Tuning a minibinder against a DUF559 domain protein

How does a small helical protein grip a surface where greasy and charged groups sit side by side? That is the problem posed by this site on a DUF559 domain-containing protein from Alphaproteobacteria. Phenylalanine, isoleucine and proline offer nonpolar surface, while the arginines, lysines and glutamate among them are costly to bury without a partner. All structures and outcomes here are computed rather than measured, so the effects on binding may not be real.

The target sequence: MPIATARTLRKRLTPQEARLWVQLRQLKSRGYHFRRQAPIGRYIVDFVCFGAKIVIEADGGQHGMPDGIAADQQRDAFLRGEGFRVLRFWNSDIDRHFDGVMQTVLDALPPPPVRPD

The starting binder, 64 residues long: FSYQEEDRFYQELRAVPGLSFEEKKAIIRRRANEKMRKAKSDEDRERYRRFMEHNIEQLREEMQ

Computed backbone of the complex, before any changes:
């Protein structure tokens, strides 16, 4: 069994999350090291680059309910208080506007470090 | 607590050749316990603990 396939499917990633991850992991060659399902305080985020302080979340669209909106606001406030910028994309945007999604991600990244340790 | 500092430590440790999962886990636990003992707040202790637990799990998946 290919190791990459097993890692990708082990957590039952949504197709949108899998699509994002394929592109985000390629940014490692540019000095941006994204992690999946990483803890920031009490929250587990879809993707984070700790060096760039950017969180990326794929959203399935259940957040139109009042409880979902309040919970998202609380999570986003906490993440911003920890110093992170949060980029949240609807799954439909990932499906239908993927080039624009990735352009938004790339535009948000600070310049890579010139001396990787 | 610095997320970038912790992430860097764990990534460097994961890349070390010649250590078993249990040896790396022991190094992780020793460092995390020291960090939690020195932490100035319950929130920082929780951040260290959660980050440790996540990285032990990632290590287990990588080496298994």
């Amino acid at each position: 069994m290919p190791i990459a396939t097993a890692r990708t499917l082990r957590k039952r990633l949504t197709p949108q999350e899998a699509r994002l991850w394929v592109q985000l992991r390629q940014l490692k060659s540019r000095g941006y090291h994204f992690r999946r399902q990483a803890p920031i305080g009490r929250y587990i985020v879809d993707f984070v680059c700790f060096g760039a302080k950017i969180v990326i979340e794929a959203d399935g669209g259940q957040h139109g309910m009042p409880d979902g909106i309040a919970a998202d606001q609380q999570r986003d406030a906490f993440l911003r208080g920890e110093g992170f910028r949060v980029l949240r994309f609807w799954n439909s945007d990932i499906d239908r506007h993927f080039d624009g999604v990735m352009q938004t991600v790339l535009d948000a990244l600070p310049p890579p470090p010139v001396r990787p340790d | 607590f610095s997320y970038q500092e912790e992430d860097r430590f764990y990534q460097e440790l994961r890349a070390v050749p010649g250590l078993s999962f249990e040896e790396k886990k022991a190094i992780i636990r020793r460092r995390a316990n020291e960090k939690m003992r020195k932490a100035k707040s319950d929130e920082d202790r929780e951040r260290y603990r959660r980050f440790m637990e996540h990285n032990i799990e990632q290590l287990r998946e990588e080496m298994q």

From the binder's first helix, Tyr3 nestles against target Ile40, Phe50 and Phe84, and Asp7 pairs with target Arg35. From its third helix, Phe51 and His54 cover the area around target Pro39. Each variant makes one or more swaps in the template, meaning the best binder so far.

What does R47Q do, replacing a charge in the third helix with a neutral amide?

Result: The calculation sees about no difference. Binder Arg47 forms a salt bridge with target Glu82, whereas glutamine only grazes target Gly41. The bridge seems dispensable, though contacts shifting elsewhere may compensate. The template stays.

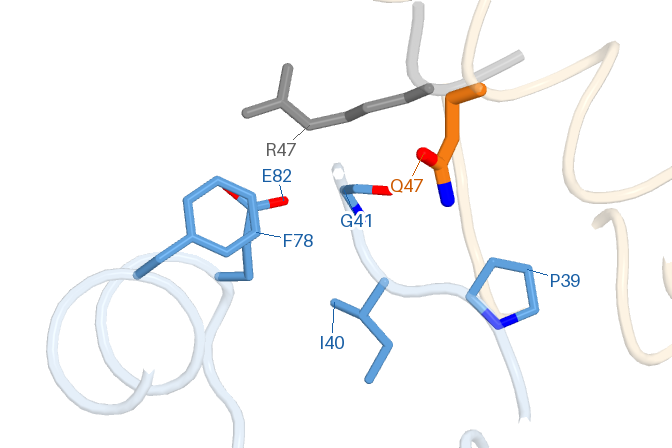
R47Q near target Gly41 and Glu82, with the old side chain gray, the new one orange and target residues blue. These views use one predicted model apiece and draw its polar contacts as dashes; a bond that most other predictions lack is treated as absent in the text.

How does E62K, a charge reversal near the binder's tail, fare?

Result: It is strongly disfavored by the calculation. Binder Glu62 has no lasting contact with the target, yet the variant cannot be placed reliably. The contacts do not explain this.

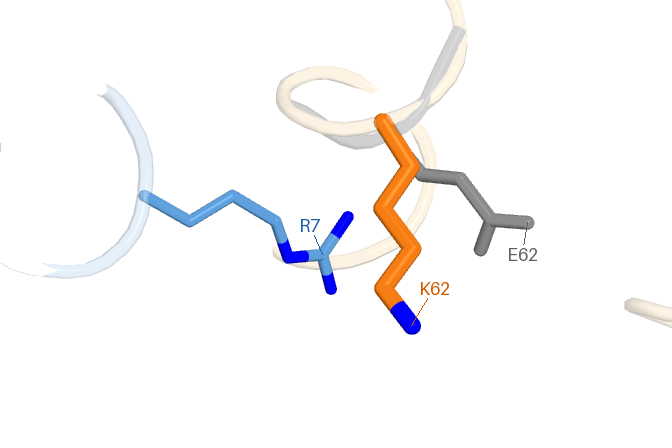
E62K overlaid on the template's pose, with target Arg7.

What about the opposite reversal, R50E, in the third helix?

Result: By the model, binding is about as likely as before. Binder Arg50 lies against target Arg42, while glutamate just brushes target Pro39 and Gly41. Elsewhere, binder Gln4 gains hydrogen bonds and binder Tyr3 loses its bond to target Glu82, so gains and losses may cancel. The swap is not kept.

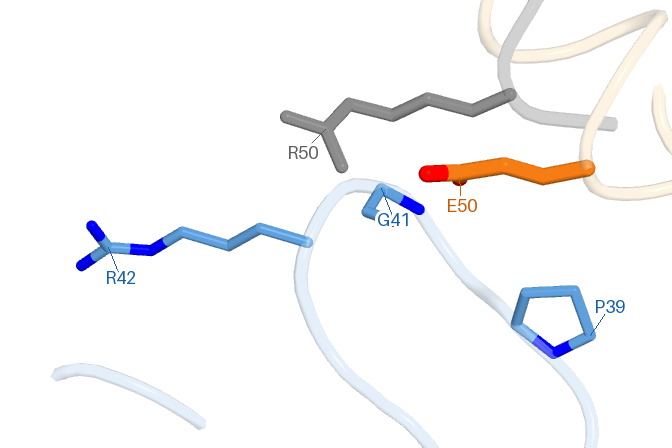
R50E beside target Pro39, Gly41 and Arg42.

What happens when D7Q puts an amide in place of a first-helix acid?

Result: The swap is computed to be highly unfavorable. Binder Asp7 bridges to target Arg35 and rests on target Phe50, and with glutamine no dependable pose emerges. The longer, neutral side chain cannot form a salt bridge, which is a likely cause.

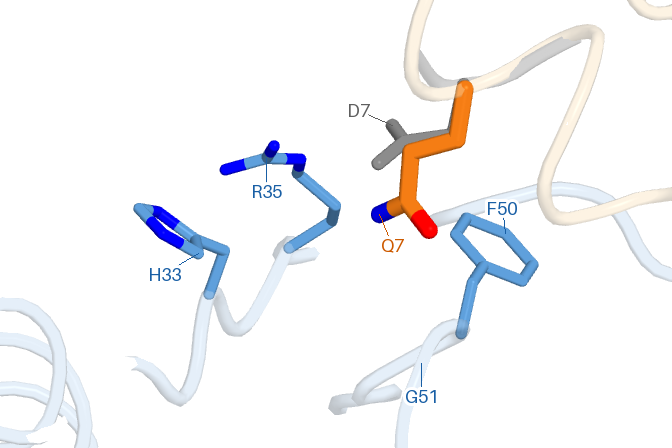
D7Q overlaid on the template's pose, near target Arg35 and Phe50.

How does the first helix take Y3R, an aromatic ring traded for a cation?

Result: This variant is far less likely to bind, by the model. Besides covering a nonpolar patch, binder Tyr3 hydrogen bonds to the target's Glu82 and Gly41 backbone. Arginine leaves the binding mode uncertain, plausibly because a flexible, charged chain is a poor substitute for the ring.

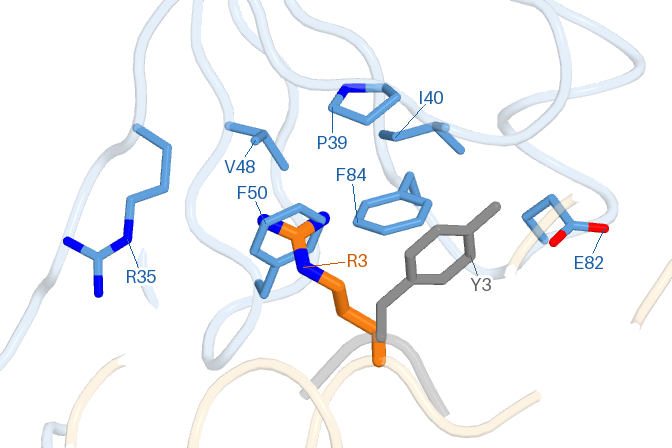
Y3R overlaid on the template's pose, among target Ile40, Phe50, Glu82 and Phe84.

What do Q4H and D7G do together in the first helix?

Result: The calculation heavily disfavors the pair. In the template, Gln4 touches target Gly51 and Asp7 holds target Arg35, but the variant has no trustworthy placement. Glycine removes the acid and may loosen the helix, although histidine could share the blame.

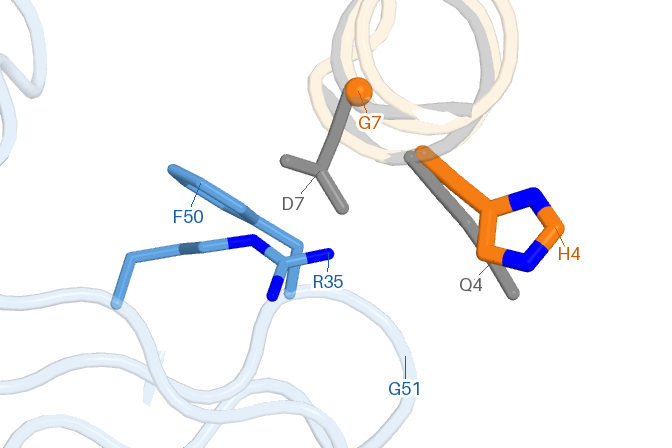
Q4H and D7G overlaid on the template's pose, with target Arg35, Phe50 and Gly51.

And Y3M, which offers a flexible nonpolar side chain?

Result: Binding becomes much less likely, by the model. The tyrosine's fit against target Ile40, Phe50 and Phe84 gives way to an unresolved pose. With arginine also disfavored, the patch appears to want the ring's shape, its hydroxyl, or both.

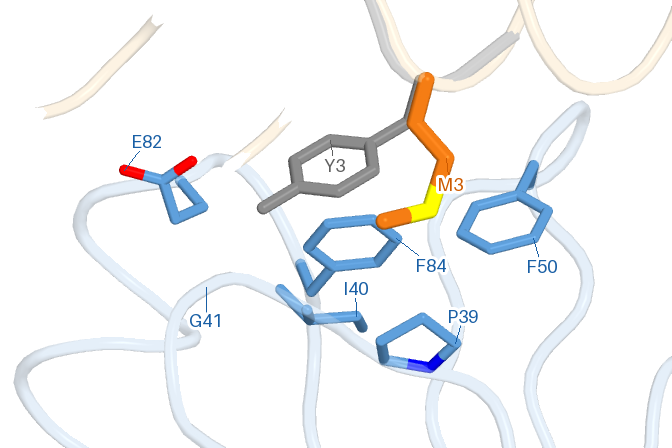
Y3M overlaid on the template's pose, facing target Ile40, Phe50 and Phe84.

What comes of combining a longer acid, D7E, with a branched hydrocarbon, R50I?

Result: The combination is computed to be unfavorable. Binder Asp7 and Arg50 meet target Arg35 and Arg42 respectively, but neither replacement can be located with confidence. Glutamate keeps the charge, so reach may matter too, though the two swaps cannot be separated.

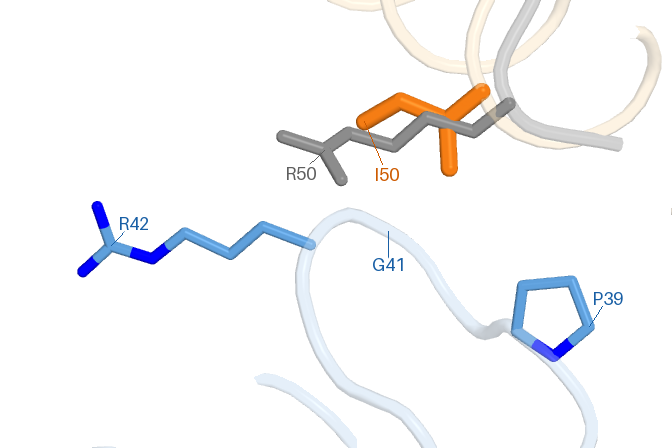
R50I near target Pro39, Gly41 and Arg42.

How do the neighboring swaps D7F and R8K fare?

Result: They are sharply disfavored by the calculation, and no clear pose remains. Binder Arg8 has no regular partner on the target and lysine preserves its charge. Suspicion therefore falls on phenylalanine, which cannot reproduce the salt bridge to target Arg35.

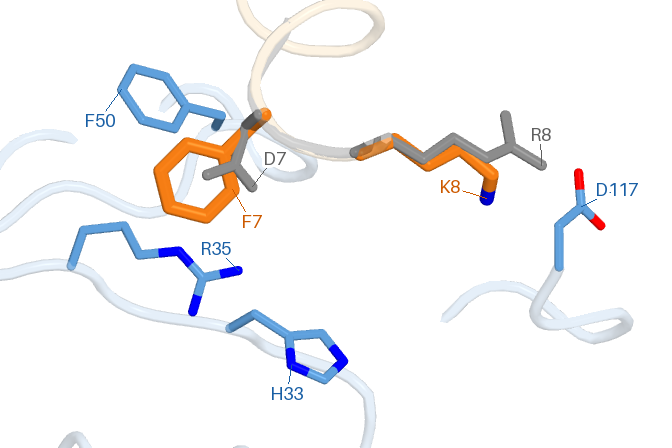
D7F and R8K overlaid on the template's pose, with target His33, Arg35 and Phe50.

What do E53D and H54F do, shortening an acid and changing a ring in the third helix?

Result: The pair is strongly favored by the calculation. Binder His54 touches target Ala38 and Pro39 and hydrogen bonds to the backbone of target Gln37. Phenylalanine gives up that bond, keeps the other contacts and also leans on target Arg35. The binder shifts, and its Gln4 now bonds to the backbone of target Phe50 and Gly51, while its Tyr3 lets go of target Glu82.

Better nonpolar packing is a plausible reason, since binder position 53 has no persistent contact before or after, but neither swap is tested alone. Both enter the template.

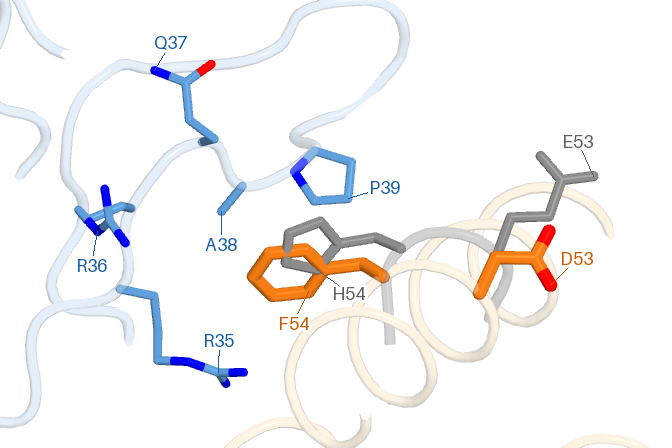
H54F and E53D, with target Arg35, Gln37, Ala38 and Pro39.

How does this template respond to a small nonpolar residue, D7V?

Result: The model makes binding far less likely. Binder Asp7 still engages target Arg35 and Phe50, and valine yields no convincing pose. Every replacement tried here is consistent with a need for a short acid.

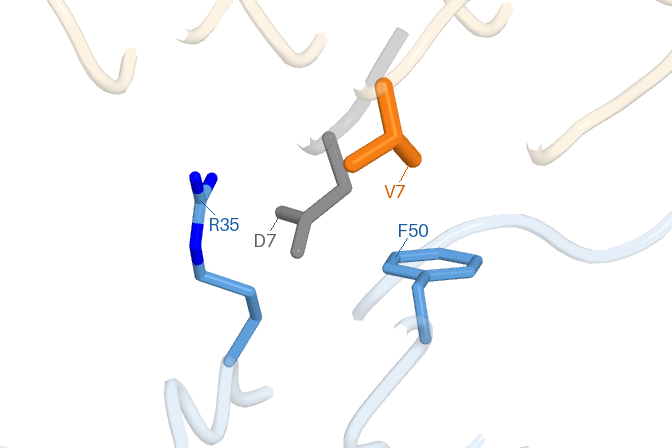
D7V next to target Arg35 and Phe50.

What does shortening a third-helix side chain with R50T do?

Result: It is computed to be favorable. In the shifted pose, binder Arg50 hydrogen bonds to the backbone of target Gly41, whereas threonine settles against target Pro39. Since glutamate made little difference on the earlier template, compact fit may matter more than shedding positive charge. Thr50 is carried forward.

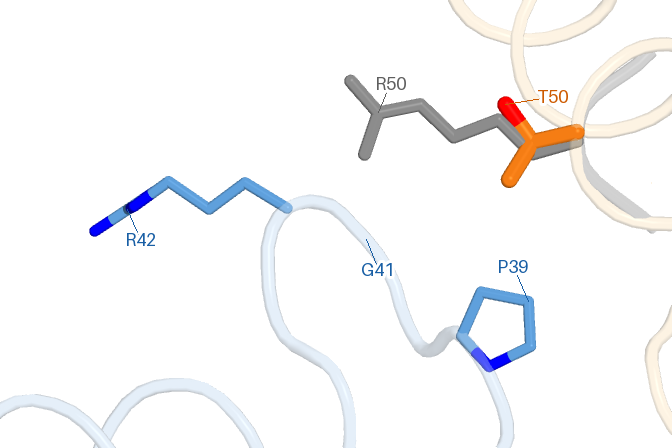
R50T beside target Pro39, Gly41 and Arg42.

What about Q58D, an amide exchanged for an acid farther along that helix?

Result: This variant is more likely to bind, by the model. Binder Gln58 hydrogen bonds to target Arg35 and the backbone of target Arg36, while aspartate forms a salt bridge with Arg35. Binder Tyr10 also meets that arginine, and binder Glu61 pairs with target Arg36. Better charge matching probably helps, and Asp58 joins the template.

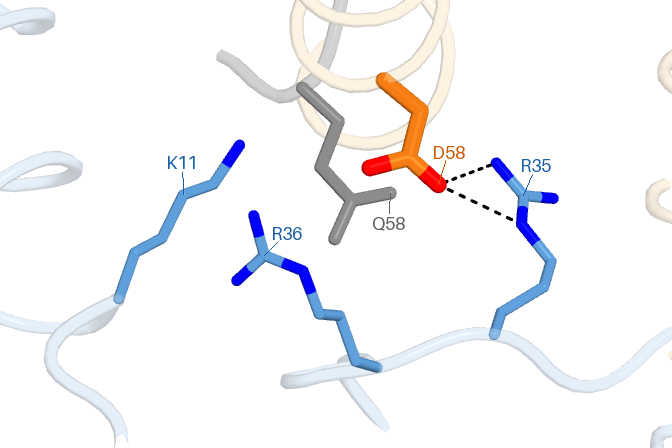
Q58D with target Lys11, Arg35 and Arg36.

What follows when F51I and E57F remove one third-helix ring and add another?

Result: The calculation disfavors this variant. Binder Phe51 sits against target Phe50, a contact isoleucine does not maintain. Binder Glu57 has no stable contact, and its replacement only skims target Leu9. The lost aromatic packing may be the cost, though the swaps are not isolated.

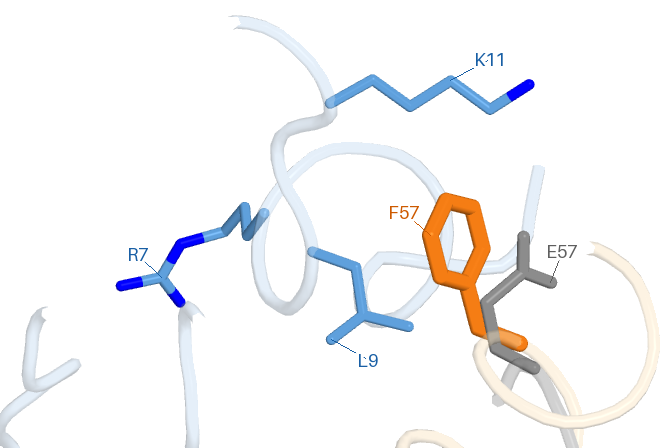
E57F near target Arg7, Leu9 and Lys11.

How does a first-helix charge reversal, E12R, fare?

Result: It is computed to be roughly neutral. Neither side chain keeps contact with the target, and the template is unchanged.

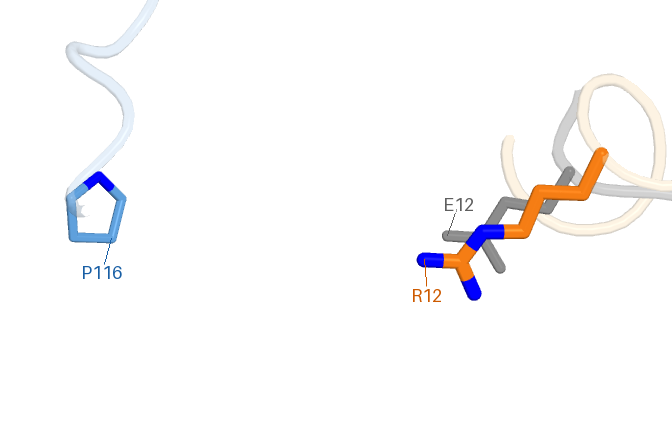
E12R with target Pro116.

What happens when Q4E adds an acid and E57A removes one?

Result: The calculation has no real preference. Binder Gln4 bonds to the backbone of target Phe50 and Gly51 and touches target Lys53. Glutamate, lacking the amide's hydrogen bond donor, makes only glancing contact. Binder position 57 goes from no sustained contact to brushing target Arg10. The lost bonds seem expendable unless alanine offsets them, and neither swap is kept.

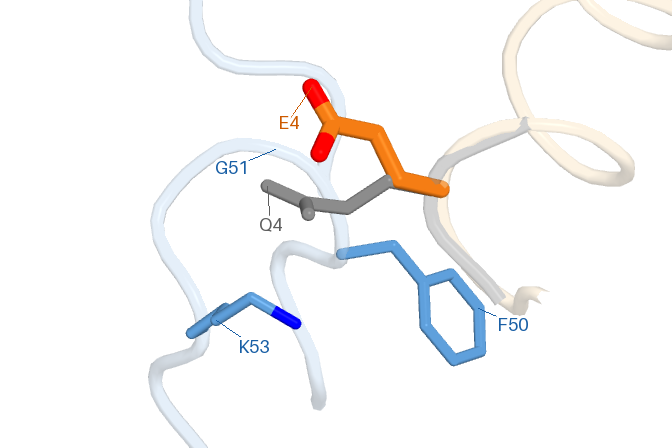
Q4E near target Phe50, Gly51 and Lys53.

The best design overall carries R50T, E53D, H54F and Q58D. The calculation strongly favors it over the start and predicts its interface with confidence.

Its sequence: FSYQEEDRFYQELRAVPGLSFEEKKAIIRRRANEKMRKAKSDEDRERYRTFMDFNIEDLREEMQ

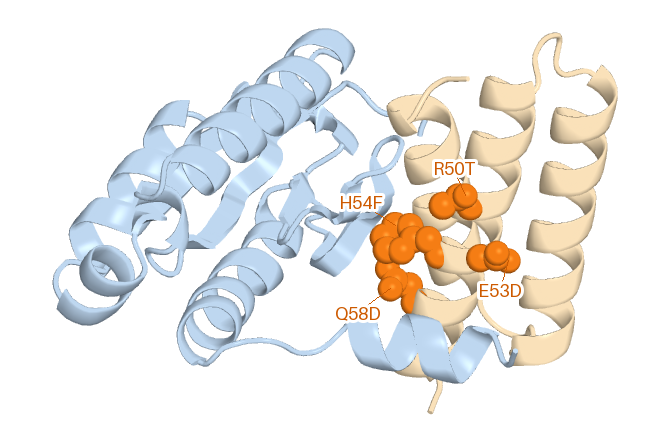
The final complex, with the target pale blue, the binder pale orange and side chains changed from the start as orange spheres.

The predictions favor a binder that surrounds target Arg35, with short acids at binder positions 7 and 58 and the rings of Tyr10 and Phe54 alongside. They favor tyrosine at position 3 for the target's Ile40, Phe50 and Phe84 patch, a compact threonine at 50 against target Pro39, and probably phenylalanine at both 51 and 54. Binder positions 12 and 47, and perhaps 4 and 57, look more forgiving. The swaps to avoid are replacements of binder Tyr3 or Asp7, and E62K, whose predicted cost warns that a residue without target contacts is not always free to change.